Client: The target is an Imm1 family immunity protein from Archangium sp.: MTVVKRLIEECWEGVRNLECVRENPDPLDVAQAIRRLDQRRHTLVALEADSEAHMLVGGGNGDYVISATLDGLTFLNLVTAPVHQRDVKVVVGGQDGLYAPHLIIAQDAALKAALTFTERGQLDPRFRWESR

My starting binder is an antibody Fv: VH: DVQLQESGPSLVKPSQTLSLTCSVTGDSITSDAWSWIRKFPGNRLEYMGFVSDYGSPTYNPSLKSRISITRDTSKNQYYLDLNSVTTEDTATYYCANQARGYWGQGTLVTVSA VL: DIVLTQSPATLSVTPGNSVSLSCRASQSILKFLHWYQQKSHESPRLLIKYASKRLSGIPSRFSGSGSGTDFTLSINSVETEDFGMYFCQQGLLFFATFGGGTKLEIK

Structure prediction before any mutation:
């Protein structure tokens, strides 16, 4: 049994970009949705609990940005030691953004953070989180 | 209660740097993130960027080459610097914490020769 | 890039009547749409976040609905203090995009 009750992602009917909701996703559903992120047709995964808590995972193709809130008031980004030397363009929810290198998360870390949130409703303590 | 107050010049010449200060009372600027937003004549709003609780800025890509947001935790203030301004930068500038719904009163900055 | 289109640009209403304001996104923004009110000479005031969650202190005559691309702010029985500008705003992660606004004015 997981804390996340809904998984939301882009889906497509031909050229139409739609919102698709999966109720009561298991950890595999979450991992597969994050792996679908490609910064083009799939640019955002939203993970919602029944509470105010949610996590957003955007980007794809090796460069991810993660935002979370446990209370709907304080919003935090997963941060890491930078790999990139310059700001990175990442598409999130169909929107281009230019992100500082410390906000750019590798897929493995994005998966770990998302799965901890999905199963436990917690920000993964192995990582550092910064208010936005 | 948290209060935000903008201060700075009301008139700036083209090509100069527009510099504003936001003074925050009622909370530490290290406990959250703080934003700059501007409103142009004609009521268009633009989100400019923010500085994180650790002092890391993030900027609207449309402004990235010209904008700097910094802070001074000892004064509980954060700052906007916008370089190489033109008359198109004439706007009312707000400091804000959007997630909590806190906004300053706004300050009109006119860019004119 | 996501464009938010608000309609109508101006809405004239007699106090006591109900109105609906539209915000349409160029592609899905899920439920991450927020509504602001701005009266003359005031700062923006957040009314509704996440499409439908009214903030504490906002009168119950305000309500929001929608998901995906089509969003509505409803005001039941408009009062004289409700006249002013209304903006929708999306902000999925880092950057807000605002709609062009709807002016609510007395008929």
């Amino acid at each position: 049994m997981t804390v996340v009750k809904r998984l939301i992602e882009e889906c497509w009917e031909g050229v139409r970009n739609l919102e698709c909701v999966r109720e009561n996703p298991d950890p595999l559903d979450v991992a597969q949705a994050i792996r679908r992120l490609d910064q083009r047709r799939h640019t955002l995964v939203a993970l919602e609990a029944d509470s105010e808590a949610h996590m957003l995972v955007g980007g794809g193709n090796g460069d991810y940005v993660i935002s979370a809130t446990l209370d709907g008031l304080t919003f935090l980004n997963l941060v890491t030691a930078p790999v990139h030397q310059r700001d990175v363009k990442v598409v999130v929810g169909g929107q281009d953004g230019l992100y500082a290198p410390h906000l750019i998360i590798a897929q493995d870390a994005a998966l770990k953070a998302a799965l901890t949130f999905t199963e436990r409703g917690q920000l993964d303590p192995r990582f550092r989180w910064e208010s936005r | 209660d948290v209060q935000l107050q903008e201060s700075g010049p009301s008139l700036v010449k083209p090509s100069q740097t527009l510099s504003l200060t936001c003074s925050v009372t009622g909370d530490s600027i290290t406990s959250d993130a703080w934003s700059w937003i501007r409103k142009f004549p004609g009521n268009r709003l633009e989100y400019m960027g923010f500085v994180s609780d650790y002092g890391s800025p993030t900027y609207n890509p449309s402004l990235k080459s010209r904008i700097s947001i910094t802070r001074d935790t000892s004064k509980n203030q954060y700052y906007l610097d916008l370089n190489s301004v033109t008359t198109e930068d004439t706007a009312t500038y707000y400091c804000a914490n959007q997630a909590r719904g806190y906004w300053g009163q706004g300050t009109l900055v006119t860019v004119s020769a | 890039d996501i464009v938010l289109t608000q309609s109508p640009a101006t809405l004239s209403v007699t106090p006591g009547n109900s109105v609906s304001l539209s915000c349409r996104a160029s592609q899905s923004i899920l439920k991450f749409l927020h509504w602001y009110q701005q009266k003359s000479h005031e700062s923006p005031r957040l009314l509704i976040k996440y499409a439908s969650k009214r903030l504490s202190g906002i009168p119950s005559r305000f309500s929001g609905s929608g998901s995906g691309t089509d969003f509505t702010l409803s005001i039941n029985s408009v009062e004289t203090e409700d006249f002013g500008m209304y903006f929708c705003q999306q902000g999925l992660l880092f950057f807000a995009t605002f709609g062009g606004g709807t002016k609510l004015e007395i008929k």

Where does it sit?

Consultant: Numbering runs sequentially along each chain; H: and L: mark the antibody's heavy and light chains, and unprefixed residues are the target's. The heavy chain meets the target's tail, Glu130 to Arg132. The light chain covers a strand surface including Leu44, His54 and Leu56. All structures and binding outcomes here are computed, not measured.

Client: The first mutant combines H:D32G, H:Y54G and L:L93G. H:Asp32 grazes the tail, H:Tyr54 rests against Glu130, and L:Leu93 contacts Leu56, Val65, Ser67 and Val92. How well does it bind?

Consultant: Probably far less well than before. The glycines only brush the target. Lost hydrophobic contact and floppier loops could both contribute.

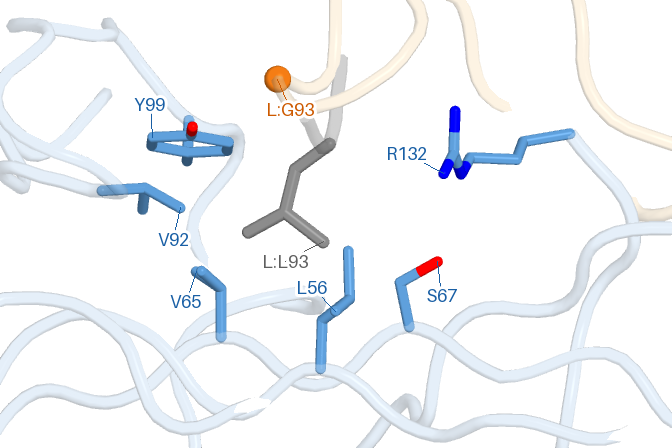
L:L93G near Leu56, Val65 and Val92, with the old side chain gray, the new residue orange and target residues blue. Here and below, any dashes link polar atoms that lie close in one sampled model; some don't hold up in repeat predictions, and the text doesn't count them.

Client: Next are H:T58Y and H:Q98L. H:Thr58 in CDR-H2 skims Leu98 and Leu103; H:Gln98 has no lasting contact. Do they improve binding, or are they a liability?

Consultant: They improve predicted binding, and this mutant becomes the parent. H:Tyr58 lies against His102, Leu103 and Glu130, hydrogen bonding to His102 and Glu130. A long ring with a polar tip seems to suit this mixed patch. H:Leu98 stays off the target, though it could help indirectly.

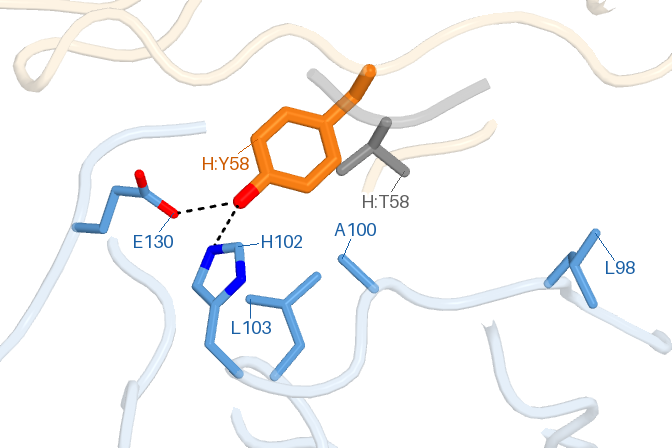
H:T58Y beside His102, Leu103 and Glu130.

Client: Describe the affinity change from H:Y58R with H:D53S, where H:Asp53 hydrogen bonds to Ser131.

Consultant: Predicted affinity falls sharply. H:Arg58 finds no stable partner, despite the nearby acidic Glu130, and H:Ser53 keeps only part of the bonding to Ser131. Either loss could loosen the hold on the tail.

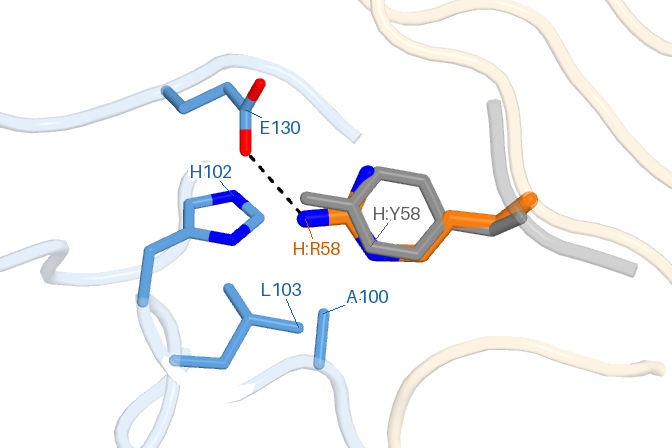
H:Y58R near His102, Leu103 and Glu130.

Client: L:Gly91 in CDR-L3 just grazes Arg132. What happens when the binder carries L:G91T?

Consultant: Binding probably deteriorates greatly. Threonine also only grazes Arg132, while hydrogen bonds shift around Gly93 to Gln95 and H:Asp53 loses one to Ser131. The branched side chain may disturb the loop's shape.

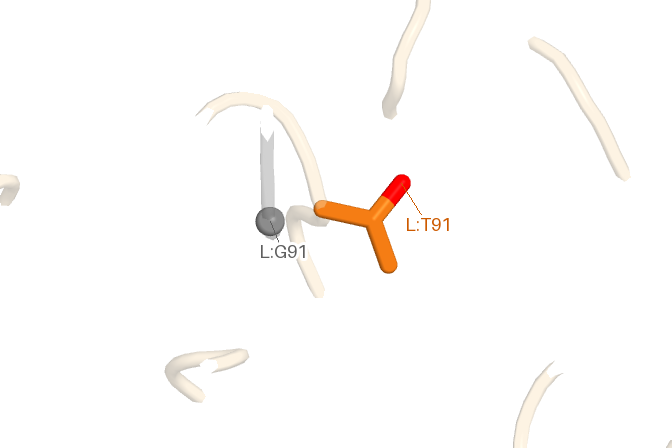
L:G91T, with no target residue close enough to draw.

Client: H:Ala33 nestles against Ser131 and Arg132, its backbone bonding to Ser131. Does H:A33T raise, lower or preserve binding?

Consultant: It lowers predicted binding substantially. Threonine bonds to Arg132's backbone but loses Ser131, and H:Ser52 loses its bond to Glu130. The extra bulk probably displaces the tail.

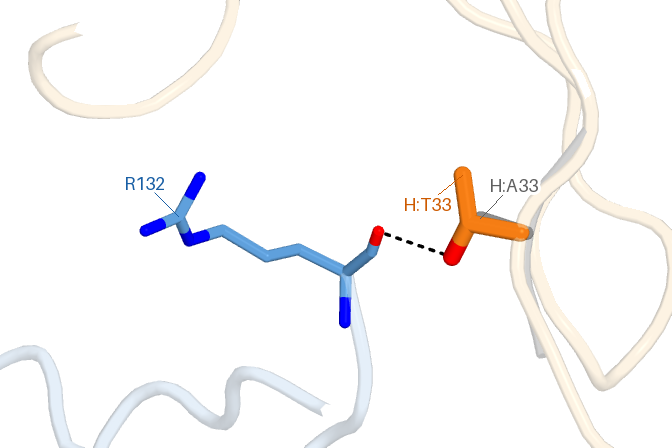
H:A33T beside Arg132, with the old binder laid onto the new pose.

Client: Framework residue L:Lys49 hydrogen bonds to Gly72's backbone. Is binding preserved, improved or reduced following L:K49S?

Consultant: Preserved, in the prediction, and the parent stays. Serine makes no consistent contact, so that bond appears dispensable.

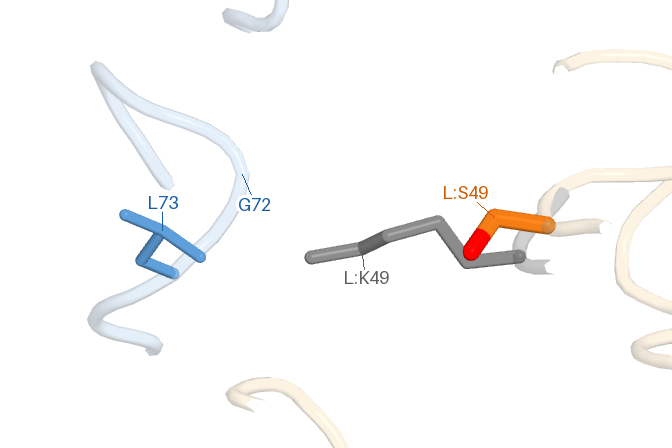
L:K49S near Gly72 and Leu73.

Client: L:Leu30 touches Ile8, Glu19 and Leu44, while L:Leu93's partners include Leu56, Val92 and Tyr99. After L:L30K and L:L93E, how well does it bind?

Consultant: Probably much less well. No reliable bound arrangement emerges, so new contacts are unknown. Burying charges against largely nonpolar surfaces is a plausible cost.

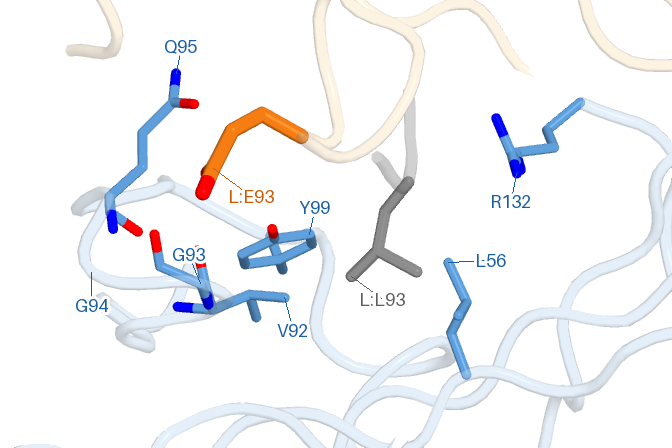
L:L93E laid onto the parent's pose, near Leu56, Val92, Tyr99 and Arg132.

Client: H:Ser56 hydrogen bonds to Glu130. Is H:S56N an improvement or a liability?

Consultant: A predicted improvement, making this the parent. Asparagine keeps the bond, H:Tyr54 gains contact with Arg128, and L:Asp1 and L:Gln27 bond to Gln95, although L:Leu93 loses its bond to Arg132. The longer amide may let the antibody settle more favorably.

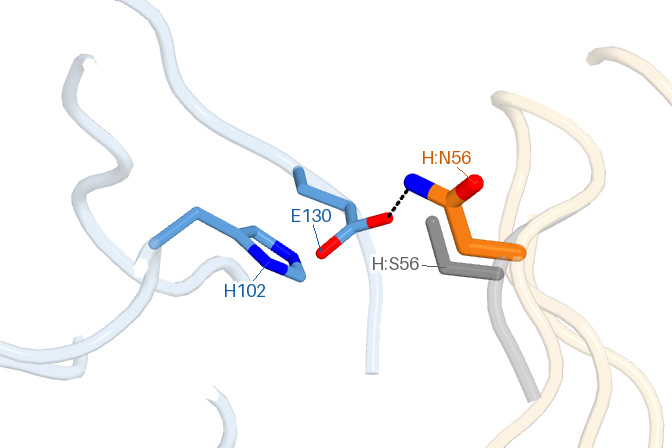
H:S56N beside His102 and Glu130.

Client: H:Ala99 contacts Phe75, and L:Phe94 lies against Tyr99 and Arg132. Describe the affinity change from H:A99S with L:F94I.

Consultant: Predicted affinity falls. H:Ser99 only skims Leu73 and Thr74, and L:Ile94 makes glancing contacts. A flat ring probably fits between tyrosine and arginine better, but the lost Phe75 contact may also count.

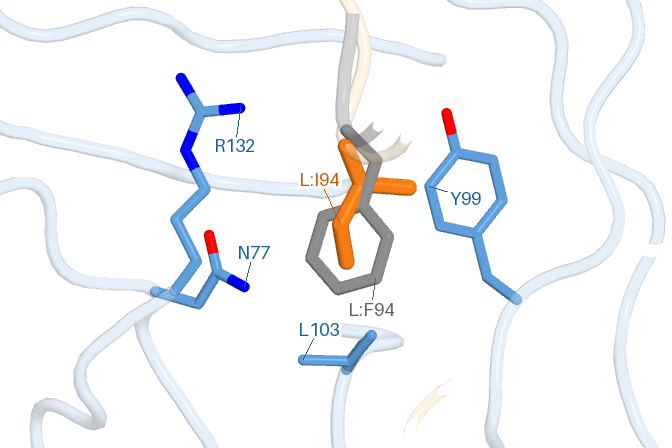
L:F94I among Asn77, Tyr99, Leu103 and Arg132.

Client: H:Tyr58 bridges His102 and Glu130, and L:Tyr50 touches His54. What happens with H:Y58H and L:Y50T?

Consultant: Binding probably deteriorates. H:His58 keeps Leu103 and the Glu130 bond but loses His102, while L:Thr50 meets Gly72 instead of His54. Both replacements may simply be too short.

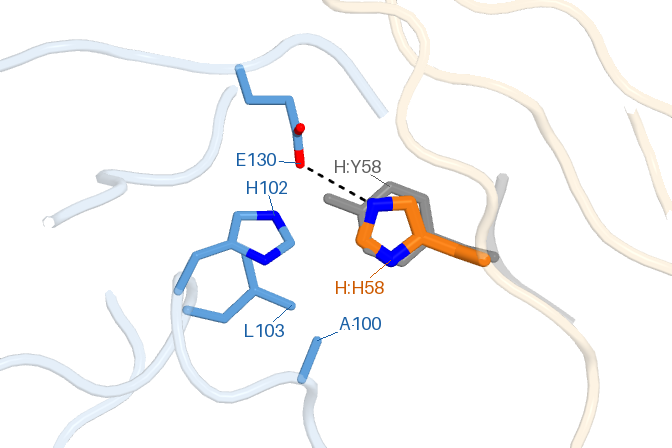
H:Y58H near His102, Leu103 and Glu130.

Client: H:Ser52 bonds to Glu130, and L:Lys49 to Gly72. Do H:S52N and L:K49T raise, lower or preserve binding?

Consultant: They lower it considerably in the prediction. H:Asn52 bonds to Glu130 and Ser131, but H:Tyr54 loses Arg128 and Trp129, and H:Tyr58 fits less closely against Glu130. L:Thr49 loses the Gly72 bond. Since serine was tolerated there, crowding at H:52 is the likelier cause.

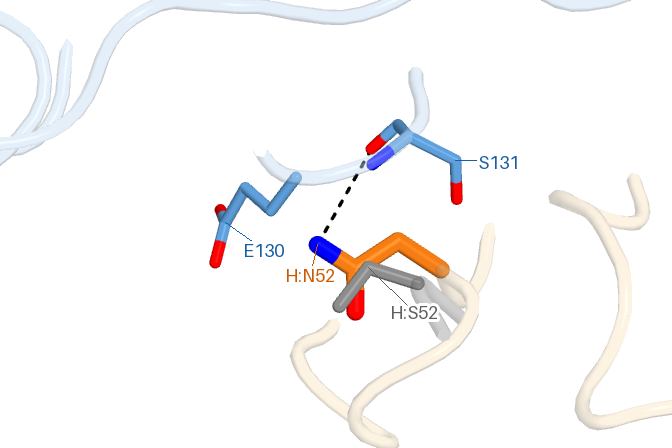
H:S52N beside Glu130 and Ser131.

Client: H:Ala33 and H:Ser52 sit against the tail, and L:Tyr50 against His54. Is binding preserved, improved or reduced following H:A33D, H:S52D and L:Y50I?

Consultant: Predicted binding is greatly reduced, with no trustworthy placement on the target. Added carboxylates near Glu130 could repel it, though no change is isolated.

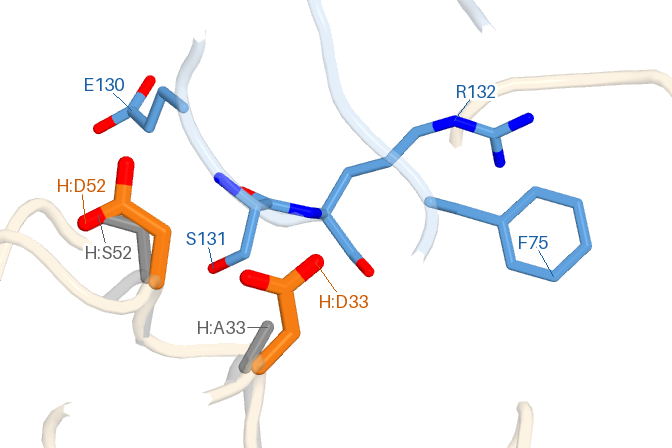
H:A33D and H:S52D laid onto the parent's pose, near Glu130, Ser131 and Arg132.

Client: L:Gly91 still just brushes Arg132. After L:G91T on the parent carrying H:Asn56, how well does it bind?

Consultant: Probably far less well again. Threonine adds no firm contact, and L:Gln27 loses its bond to Gln95. Neighboring residues gain contacts, so the contacts alone don't explain so large a drop.

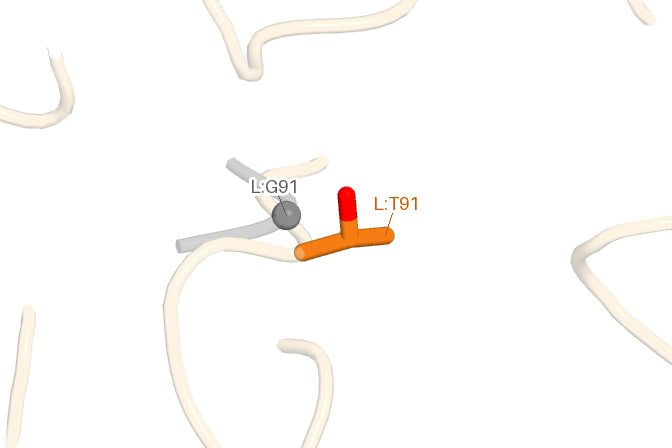
L:G91T, with no target residue within drawing range.

Client: L:Phe32 in CDR-L1 leans on His54 and Leu56. Is L:F32L an improvement or a liability?

Consultant: Neither; it's predicted to be neutral, and the parent stays. Leucine touches both only lightly, while L:Tyr50 gains contact and a hydrogen bond with Gly72, perhaps compensating.

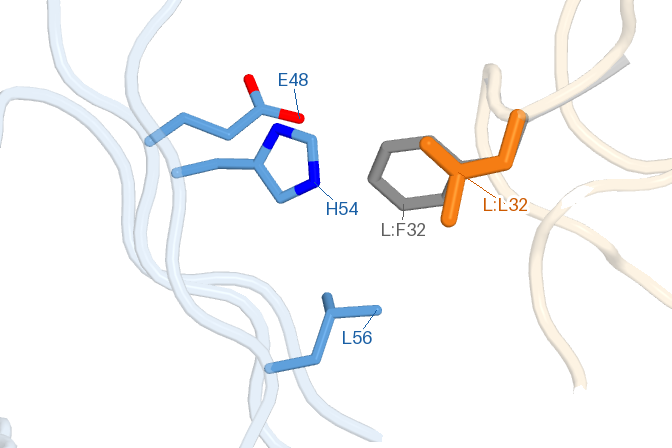
L:F32L near Glu48, His54 and Leu56.

Client: Now take H:W34Q, L:F32L and L:G91T together. H:Trp34 has no regular target contact, L:Phe32 meets His54 and Leu56, and L:Gly91 skims Arg132. How does affinity change?

Consultant: Predicted affinity rises, and this becomes the parent. L:Leu32 contacts Leu56 and Phe75. L:Thr91 now reaches Phe75 too, and its backbone bonds to Arg132. Neither change helped alone, so the smaller leucine may make room for threonine. H:Gln34 stays off the target, but an indirect contribution remains possible.

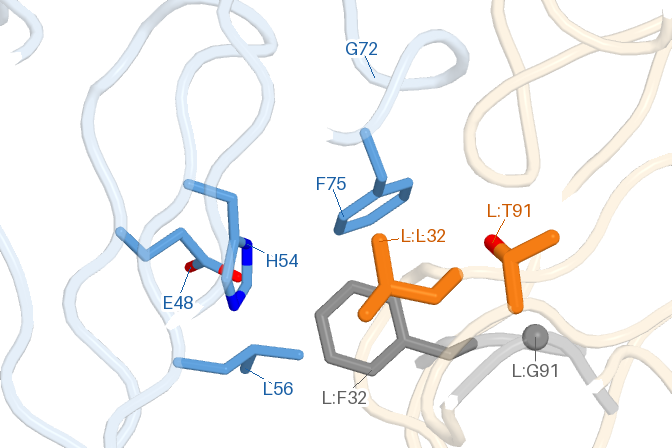
L:F32L and L:G91T near His54, Leu56 and Phe75.

Client: H:Tyr54 lies along Arg128 and Glu130 and bonds to Trp129's backbone; H:Tyr58 spans His102, Leu103 and Glu130. What happens with H:Y54N and H:Y58Q?

Consultant: Binding probably deteriorates badly, so the parent stays. H:Asn54 bonds to Glu130 but gives up Arg128 and Trp129, and H:Gln58 merely brushes its surroundings. Amides apparently cannot replace the rings' broad contact.

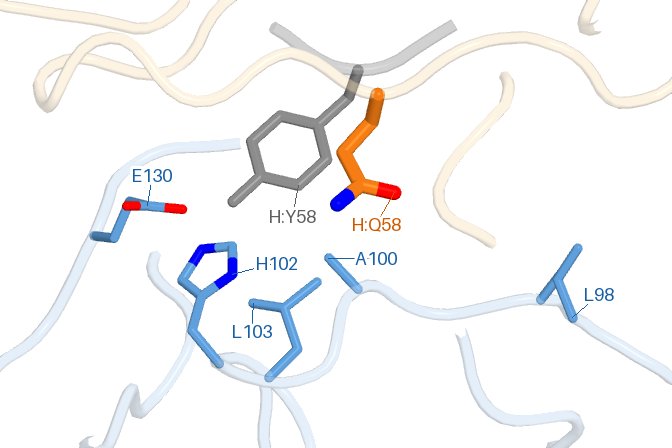
H:Y58Q near Ala100, His102, Leu103 and Glu130.

Client: Which design is best overall?

Consultant: The one carrying H:W34Q, H:S56N, H:T58Y, H:Q98L, L:F32L and L:G91T. It is predicted to bind far better than the start, with a confidently modelled interface: VH: DVQLQESGPSLVKPSQTLSLTCSVTGDSITSDAQSWIRKFPGNRLEYMGFVSDYGNPYYNPSLKSRISITRDTSKNQYYLDLNSVTTEDTATYYCANLARGYWGQGTLVTVSA VL: DIVLTQSPATLSVTPGNSVSLSCRASQSILKLLHWYQQKSHESPRLLIKYASKRLSGIPSRFSGSGSGTDFTLSINSVETEDFGMYFCQQTLLFFATFGGGTKLEIK

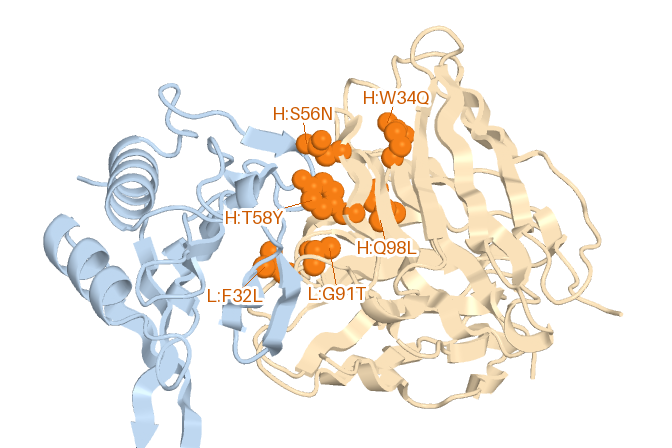
The final complex, with the target pale blue, the binder pale orange and side chains differing from the start as orange spheres.

Client: What does this target want from a binder?

Consultant: The predictions favor a close hold on its tail: small side chains at H:33 and H:52, aspartate at H:53 for Ser131, asparagine at H:56 for Glu130, and tyrosines at H:54 and H:58, the latter also reaching His102 and Leu103.

On the light chain, they favor leucines at L:30 and L:93, phenylalanine at L:94 against Tyr99 and Arg132, and L:Leu32 with L:Thr91 against Phe75, a pairing seen only alongside H:Gln34. Many of these preferences come from combined changes, so individual contributions are uncertain. The lysine at L:49 looks optional.

They argue against extra bulk or added acids at H:33 and H:52, charges at L:30 and L:93, stripping the aromatic rings from H:54, H:58 or L:94, and introducing L:Thr91 on its own.